Biochemist: How does an antibody grip a site where greasy helix side chains lie beside a strand with polar groups and backbone to satisfy? The target is a bacterial AtuA-like ferredoxin-fold domain-containing protein.

Target: MKIALSEIAYARSGDKGSQANIGLIAYNEKGYALLEKKLTLPLLLSYFSPLNPNQIIRYDLPNLLAFNIILKGVLKGGASECLSLDSQGKSLGQALLNLELELTEDERKEASSYKETK

Starting antibody Fv, numbered sequentially along each chain: VH: EVQLQQSGAELARPGASVKLSCKASGYDFTKYYIQWVKQRPGQGLEWIGAIFPKNGITRYIQNFKGKATLTADKSSSTAYMQLSSLASEDSAVYYCARQDFTPRSHYIAYWGQGTSVTVSS VL: DIVMTQSPASLSMAIGEKVTIRCITSTDVDNFLNWYQQKPGEPPKLLISESSKLRPGVPSRFSSSGYGTDFVFTIENMLSEDVADYYCLQYDLRQLTFGGGTKLEIK

Here is the predicted structure of the unmutated complex.
């Protein structure tokens, strides 16, 4: 079944020059493992292709159950030139959360179990 | 084992079209970009473009827009490149190749054997 | 567009000598530069990714370094099986650009 990333993780984003940074934090270890396997650079490139990035890098932060995803070349001329996408790159985190993965019902239930605490 | 099996040599007349195939095996065809590269006899490598088979999104270098058309058939795990309006400068070996990746990098690690295209006269 | 200047275009070396090939980019590509070997009648083979990471099964006599715009590829102690064409490739996700190539021959 198709599941949006928002069901198994949350995201924060910002920018540095023409570069956007997205922190993607899984709710639990099961969600982290699914994302590590399924959220590949080709999938991210396909999803963000309208932004025409020149590079995508995924840093894995397993101790934090998180990823730092960097999109280079998407915020041309810094914050002042990228008004339609939120100049701080904040909407890119929300855009990433709408990416869909194919999961089983059991995978979805296991990966979303932390969602109601804190 | 990852393999890319390309179609056989093509002989064509000027102005014709050819469609080259690249059949993938040994991996999930939908998860990786397929790259296409041209090499004229005795010359270097020239990137044409890429396709992501999952959704058909393509990229081309400017010189090949209108010349090359990339498609993919998920059910047969086969990528295609059609070359149109053939001219003598299109005579070359054409490679398909699979993009590979780590979380932090992309590269081309797997190549097909190449398809020779000859445009006569 | 990114211009890749690879030098020398051809090189004749004796067995055991050190081979040096340079690749200069017109713009900063960080470490997104790869090196390929191509023998006659064969497709290219990836030797080095990310400027300096040796691919599995590639002999340790091959190495490369560089960051930004200036990259160097080296073969220590050339062997006869190293006769080939060598290419750098910058990997920009918008487009890929190969260097012009270096033909390596035995003196």
């Amino acid at each position: 079944m198709k599941i949006a990333l928002s069901e198994i993780a949350y995201a924060r984003s910002g920018d540095k020059g023409s570069q956007a940074n997205i922190g993607l934090i899984a709710y639990n270890e099961k969600g982290y493992a699914l994302l590590e396997k399924k959220l590949t650079l080709p999938l991210l490139l396909s999803y963000f292709s309208p932004l025409n990035p020149n590079q995508i890098i995924r840093y894995d932060l397993p101790n934090l159950l998180a990823f730092n995803i960097i999109l280079k070349g998407v915020l041309k001329g810094g914050a002042s030139e990228c008004l339609s996408l939120d100049s701080q790159g904040k909407s890119l985190g929300q855009a990433l959360l709408n990416l869909e993965l194919e999961l089983t019902e059991d995978e979805r239930k296991e990966a979303s179990s932390y969602k109601e605490t804190k | 084992e990852v393999q890319l099996q390309q179609s056989g040599a093509e002989l064509a007349r000027p102005g014709a079209s050819v469609k080259l195939s690249c059949k993938a095996s040994g991996y999930d065809f939908t998860k990786y970009y397929i790259q296409w590269v041209k090499q004229r006899p005795g010359q270097g490598l020239e990137w044409i473009g890429a396709i992501f088979p999952k959704n058909g999104i393509t990229r081309y270098i400017q010189n090949f827009k209108g010349k090359a058309t990339l498609t993919a058939d998920k059910s047969s795990s086969t990528a295609y490149m059609q070359l149109s309006s053939l001219a003598s400068e299109d005579s070359a070996v054409y490679y398909c190749a699979r993009q590979d990746f780590t979380p932090r990098s992309h590269y081309i690690a797997y190549w097909g054997q190449g398809t020779s295209v000859t445009v006569s006269s | 567009d990114i211009v890749m200047t690879q030098s020398p275009a051809s090189l004749s070396m004796a067995i055991g000598e050190k081979v040096t090939i340079r690749c200069i980019t017109s713009t900063d590509v960080d470490n997104f530069l790869n090196w390929y070997q191509q023998k006659p009648g064969e497709p290219p083979k990836l030797l080095i990714s990310e400027s300096s990471k040796l691919r599995p099964g590639v002999p340790s006599r091959f190495s490369s370094s560089g960051y930004g715009t200036d990259f160097v590829f080296t073969i220590e102690n050339m062997l006869s099986e190293d006769v080939a064409d060598y290419y750098c490739l910058q990997y920009d996700l918008r487009q890929l650009t190969f260097g012009g190539g270096t033909k390596l021959e035995i003196k």

Structural biologist: It has to match both surfaces at once. Every structure and outcome here is a prediction, with no binding measurement behind it.

Biochemist: The first step is light-chain Y91→Q/R94→Y. What do the old residues touch?

Structural biologist: Y91's backbone hydrogen-bonds to target Q55. R94 lies against target N52, P53 and N54, near the like-charged K76, and bonds to the backbone of N52 and G73. The pair ranks worse and is dropped. No reliable pose emerges, so neither change can be singled out.

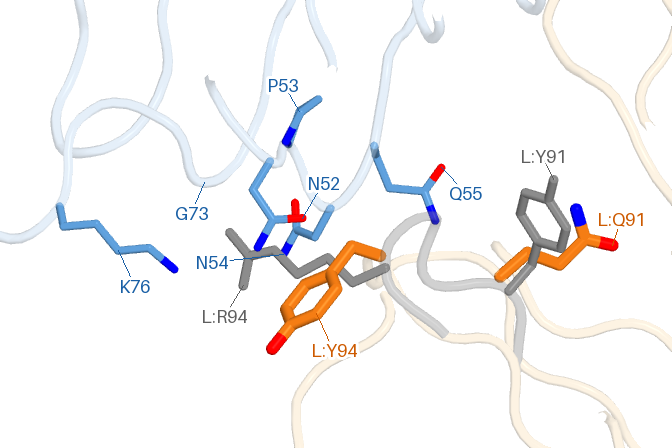
Light-chain Y91→Q/R94→Y overlaid on the earlier pose near target N52–Q55, G73 and K76, with old side chains gray, new ones orange and target residues blue. In every panel, a dashed line is a polar contact in that particular model; the description keeps to bonds found in a majority of the models.

Biochemist: What about light-chain Y91→L alone, at that same contact with Q55?

Structural biologist: It ranks far better and becomes the parent sequence. The backbone bond stays, heavy-chain H106 trades target L41 for a hydrogen bond to Q55, and heavy-chain F101 moves from T40 to L41. Leucine may let the neighboring loop settle differently.

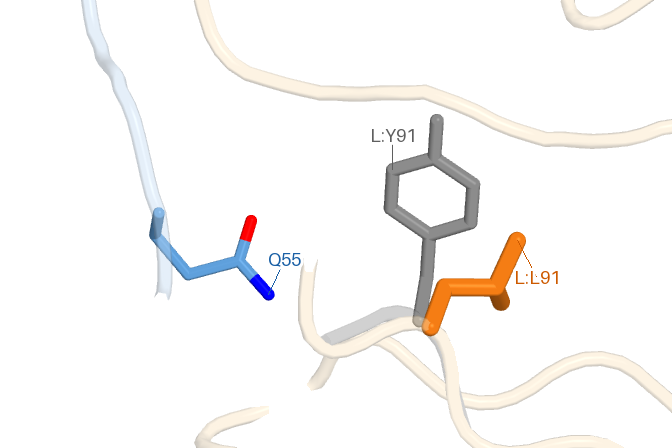
Light-chain Y91→L beside target Q55.

Biochemist: Next, heavy-chain F52→Y/P103→N?

Structural biologist: F52 rests on target P42, L43 and S46, while P103 lies against R58, bonding backbone to backbone. This ranks better, and both are kept. The contacts persist and N103 adds a hydrogen bond to target D60, though heavy-chain K54 leaves L43. The new bond plausibly helps, but the changes come together.

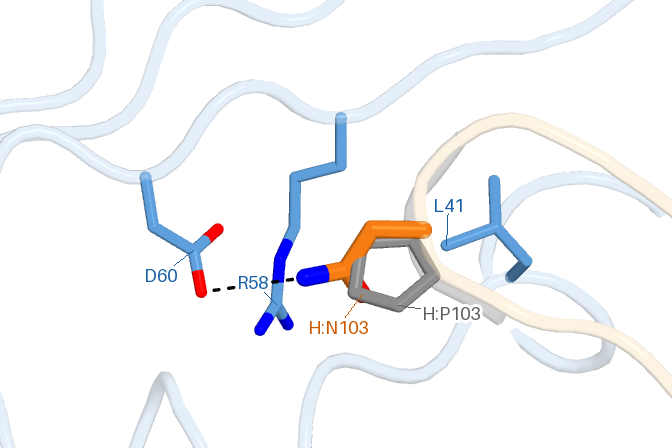
Heavy-chain P103→N with target L41, R58 and D60.

Biochemist: And heavy-chain Y33→A/N103→S with light-chain L93→D?

Structural biologist: Y33 touches target P42 and L45 and bonds to S46's backbone. N103 holds R58 and D60. L93 nestles among L45, N54, Q55 and I56, with a backbone bond to N54. The result ranks far worse and is discarded. The pose shifts, A33 and D93 make no lasting contact, and S103 only grazes L41 and R58. Probably too much support goes at once.

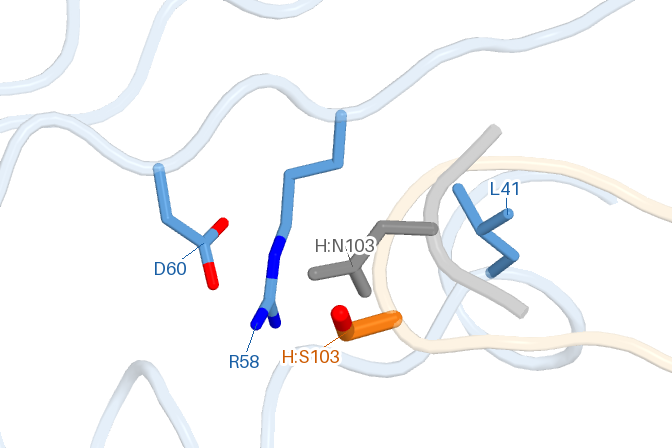
Heavy-chain N103→S with target L41, R58 and D60.

Biochemist: What of heavy-chain Y33→W/I57→V?

Structural biologist: Y33 sits on the helix as before, and I57 just brushes target S46 and S49. The pair ranks better and joins the parent sequence. W33 covers P42, L45 and S46 and bonds to P42's backbone, while V57 meets S46. The broad indole, with its NH donor, seems suited to this helix, though valine may contribute.

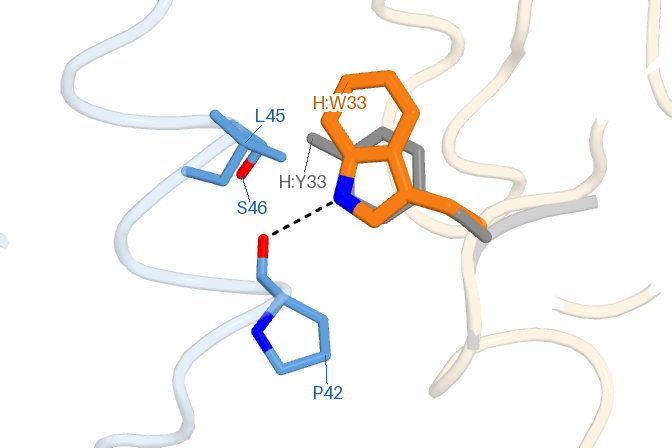
Heavy-chain Y33→W against target P42, L45 and S46.

Biochemist: Then heavy-chain S105→G/H106→Y?

Structural biologist: S105 has no stable contact, and H106 bonds to target Q55. This ranks far worse, so the parent sequence stands. G105 skims L41, and Y106 bonds to I56's backbone instead of Q55. The changed partner or a floppier loop could be responsible.

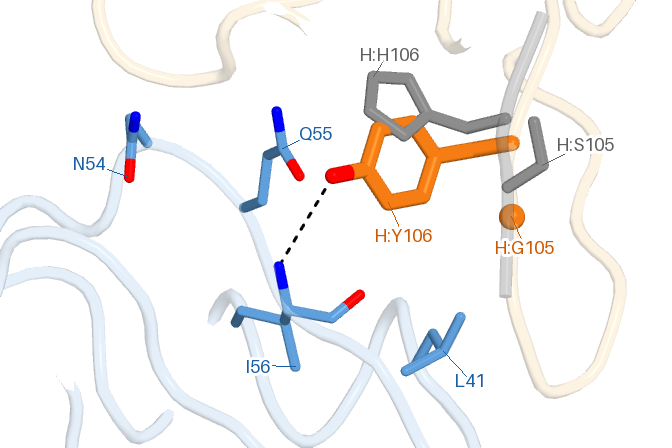
Heavy-chain S105→G/H106→Y near target L41 and N54–I56.

Biochemist: Light-chain L91→I swaps isomers where the backbone bonds to target Q55. Does that matter?

Structural biologist: It ranks far worse, and leucine stays. The bond survives, so the contacts don't explain it. Branching nearer the backbone may fit the antibody's own packing poorly.

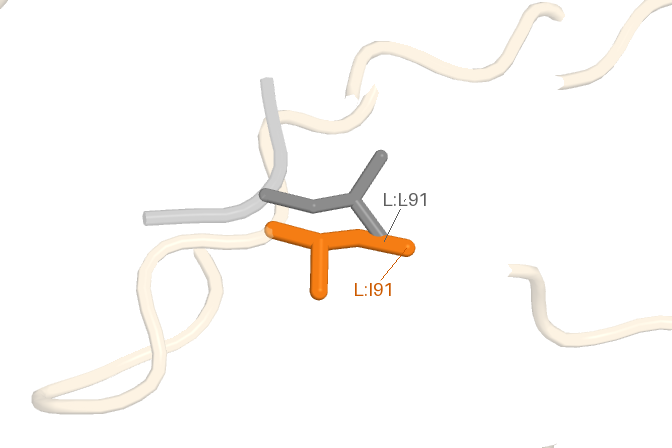
Light-chain L91→I, with no target residue near enough to draw.

Biochemist: Heavy-chain Y52→I replaces the ring lying on target P42, L43 and S46. What follows?

Structural biologist: A design that ranks far worse and is set aside. I52 finds no steady partner, the pose moves, and heavy-chain W33 loses P42 and S46, despite new contacts elsewhere. An aromatic face, whether phenylalanine or tyrosine, apparently helps seat the helix.

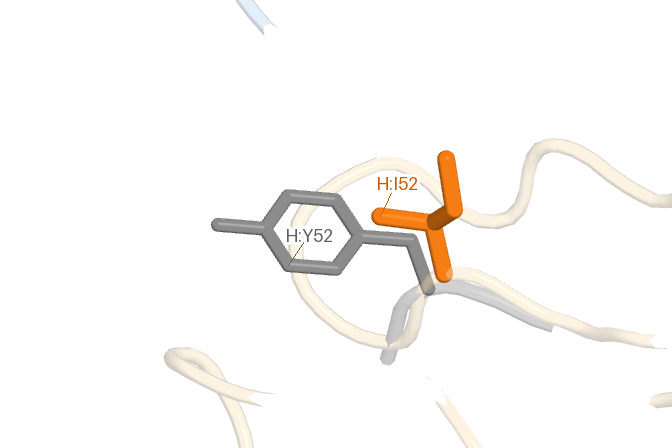
Heavy-chain Y52→I with the old binder overlaid on the new pose and no target residue near enough to draw.

Biochemist: How does light-chain L93→D fare by itself?

Structural biologist: L93 spans target L45 on the helix and N54 to I56 on the strand. Aspartate ranks far worse, gives no trustworthy pose and is rejected. A carboxylate there would probably shed water without finding a partner. This change alone could account for the earlier triple change's decline.

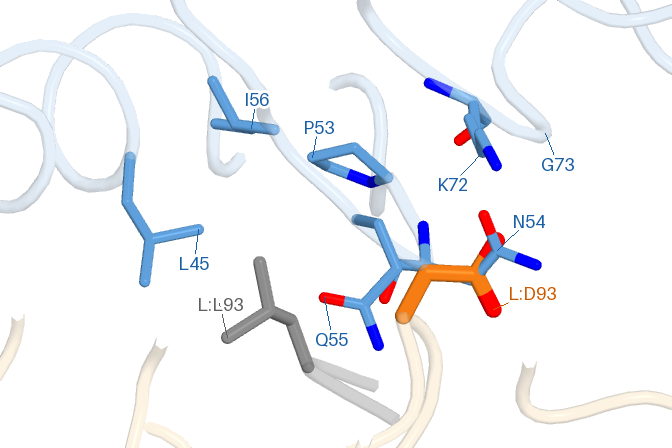
Light-chain L93→D overlaid on the earlier pose near target L45, P53–I56, K72 and G73.

Biochemist: And heavy-chain W33→L?

Structural biologist: W33 covers target P42, L45 and S46 and bonds to P42's backbone. Leucine ranks worse, so tryptophan remains. L33 scarcely reaches L45, suggesting that this position needs the breadth or hydrogen-bond donor that both tyrosine and tryptophan offer.

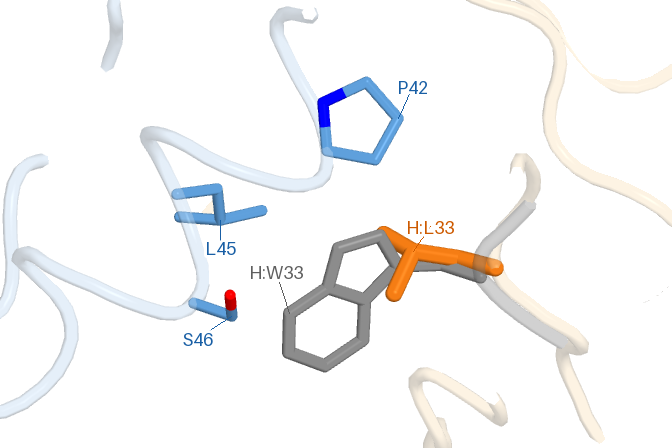
Heavy-chain W33→L with target P42, L45 and S46.

Biochemist: What happens with heavy-chain N55→L/R59→E?

Structural biologist: N55 hydrogen-bonds to target S46, and R59 to S49 and N52. The variant ranks far worse and is not kept. Its pose is too uncertain to read. Neither replacement side chain normally donates a hydrogen bond, which may matter, but their effects can't be separated.

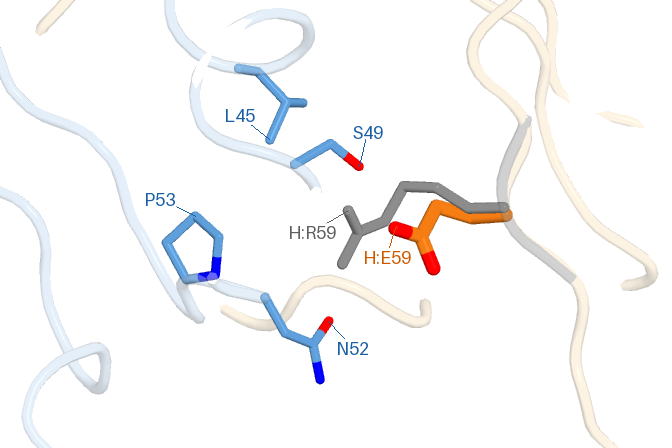
Heavy-chain R59→E overlaid on the earlier pose near target L45, S49, N52 and P53.

Biochemist: Now heavy-chain K31→E/R104→T with light-chain D30→E?

Structural biologist: K31 grazes target P42, R104 lies on I57 and Y59, and D30 forms a salt bridge with K72. Together the changes rank better, giving a new parent sequence. T104 and E30 keep the same partners, and E31 brushes T40 and P42. Such similar contacts explain little; less positive charge near target R58 and K72 might help.

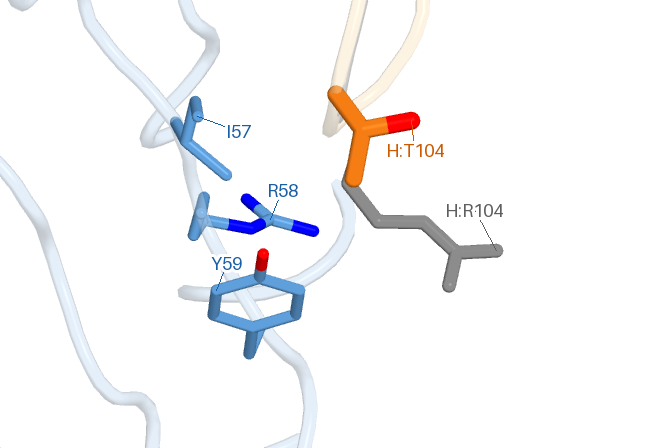
Heavy-chain R104→T beside target I57, R58 and Y59.

Biochemist: What about heavy-chain Y52→F/N55→S?

Structural biologist: Y52 lies on target P42, L43 and S46, and N55 bonds to S46. The pair ranks about the same, and the parent sequence is retained. Both replacements preserve those contacts, though heavy-chain V57 loses S46. The ring seems to matter more than its hydroxyl, and serine can supply the hydrogen bond.

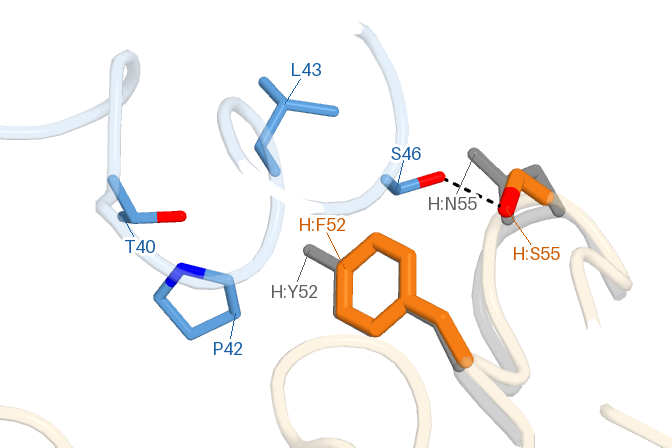
Heavy-chain Y52→F/N55→S with target T40, P42, L43 and S46.

Biochemist: And heavy-chain F101→P/T104→R?

Structural biologist: F101 touches target L41 and P42, and T104 touches I57 and Y59. This ranks worse and is left behind. P101 keeps its partners, but R104 retains only Y59, and the bonds from heavy-chain N103 to D60 and H106 to Q55 vanish. Proline may reshape the loop, although the returning arginine could share the blame.

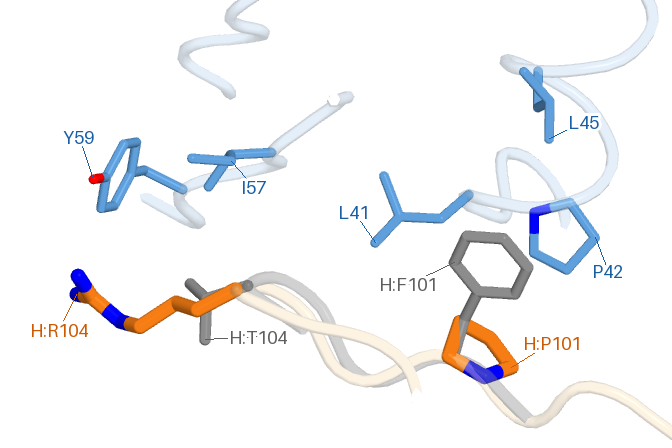
Heavy-chain F101→P/T104→R near target L41, P42, L45, I57 and Y59.

Biochemist: Which design comes out best overall?

Structural biologist: The one carrying heavy-chain K31→E/Y33→W/F52→Y/I57→V/P103→N/R104→T and light-chain D30→E/Y91→L. It ranks far better than the start, with a confidently predicted interface.

Its sequence: VH: EVQLQQSGAELARPGASVKLSCKASGYDFTEYWIQWVKQRPGQGLEWIGAIYPKNGVTRYIQNFKGKATLTADKSSSTAYMQLSSLASEDSAVYYCARQDFTNTSHYIAYWGQGTSVTVSS VL: DIVMTQSPASLSMAIGEKVTIRCITSTDVENFLNWYQQKPGEPPKLLISESSKLRPGVPSRFSSSGYGTDFVFTIENMLSEDVADYYCLQLDLRQLTFGGGTKLEIK

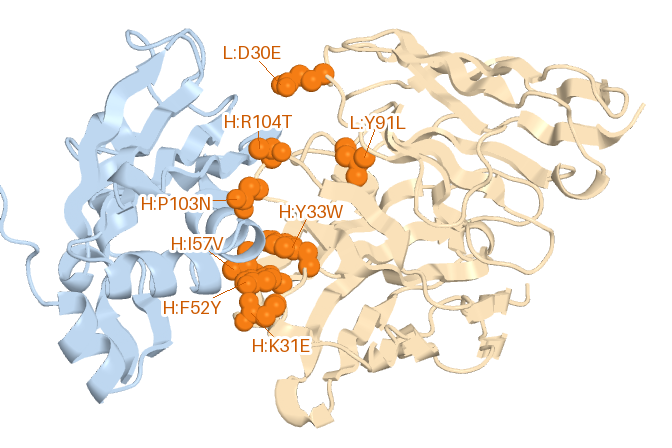
The final complex, with the target pale blue, the binder pale orange and side chains that differ from the start as orange spheres.

Biochemist: So what does this target want from a binder?

Structural biologist: On the helix around target P42, L45 and S46, the predictions favor aromatics: tryptophan at heavy-chain 33, and tyrosine or phenylalanine at 52. They favor leucine at light-chain 93, between helix and strand, and specifically leucine at light-chain 91.

On evidence from combined changes, they also favor polar partners: heavy-chain asparagine or serine at 55 for target S46, R59 for S49 and N52, N103 for D60, and H106 for Q55. The best design keeps heavy-chain F101 on target L41 and P42, T104 on I57 and Y59, and a light-chain acid at 30 facing K72.

Avoid aliphatic replacements for the rings at heavy-chain 33 and 52, aspartate at light-chain 93, and isoleucine at light-chain 91.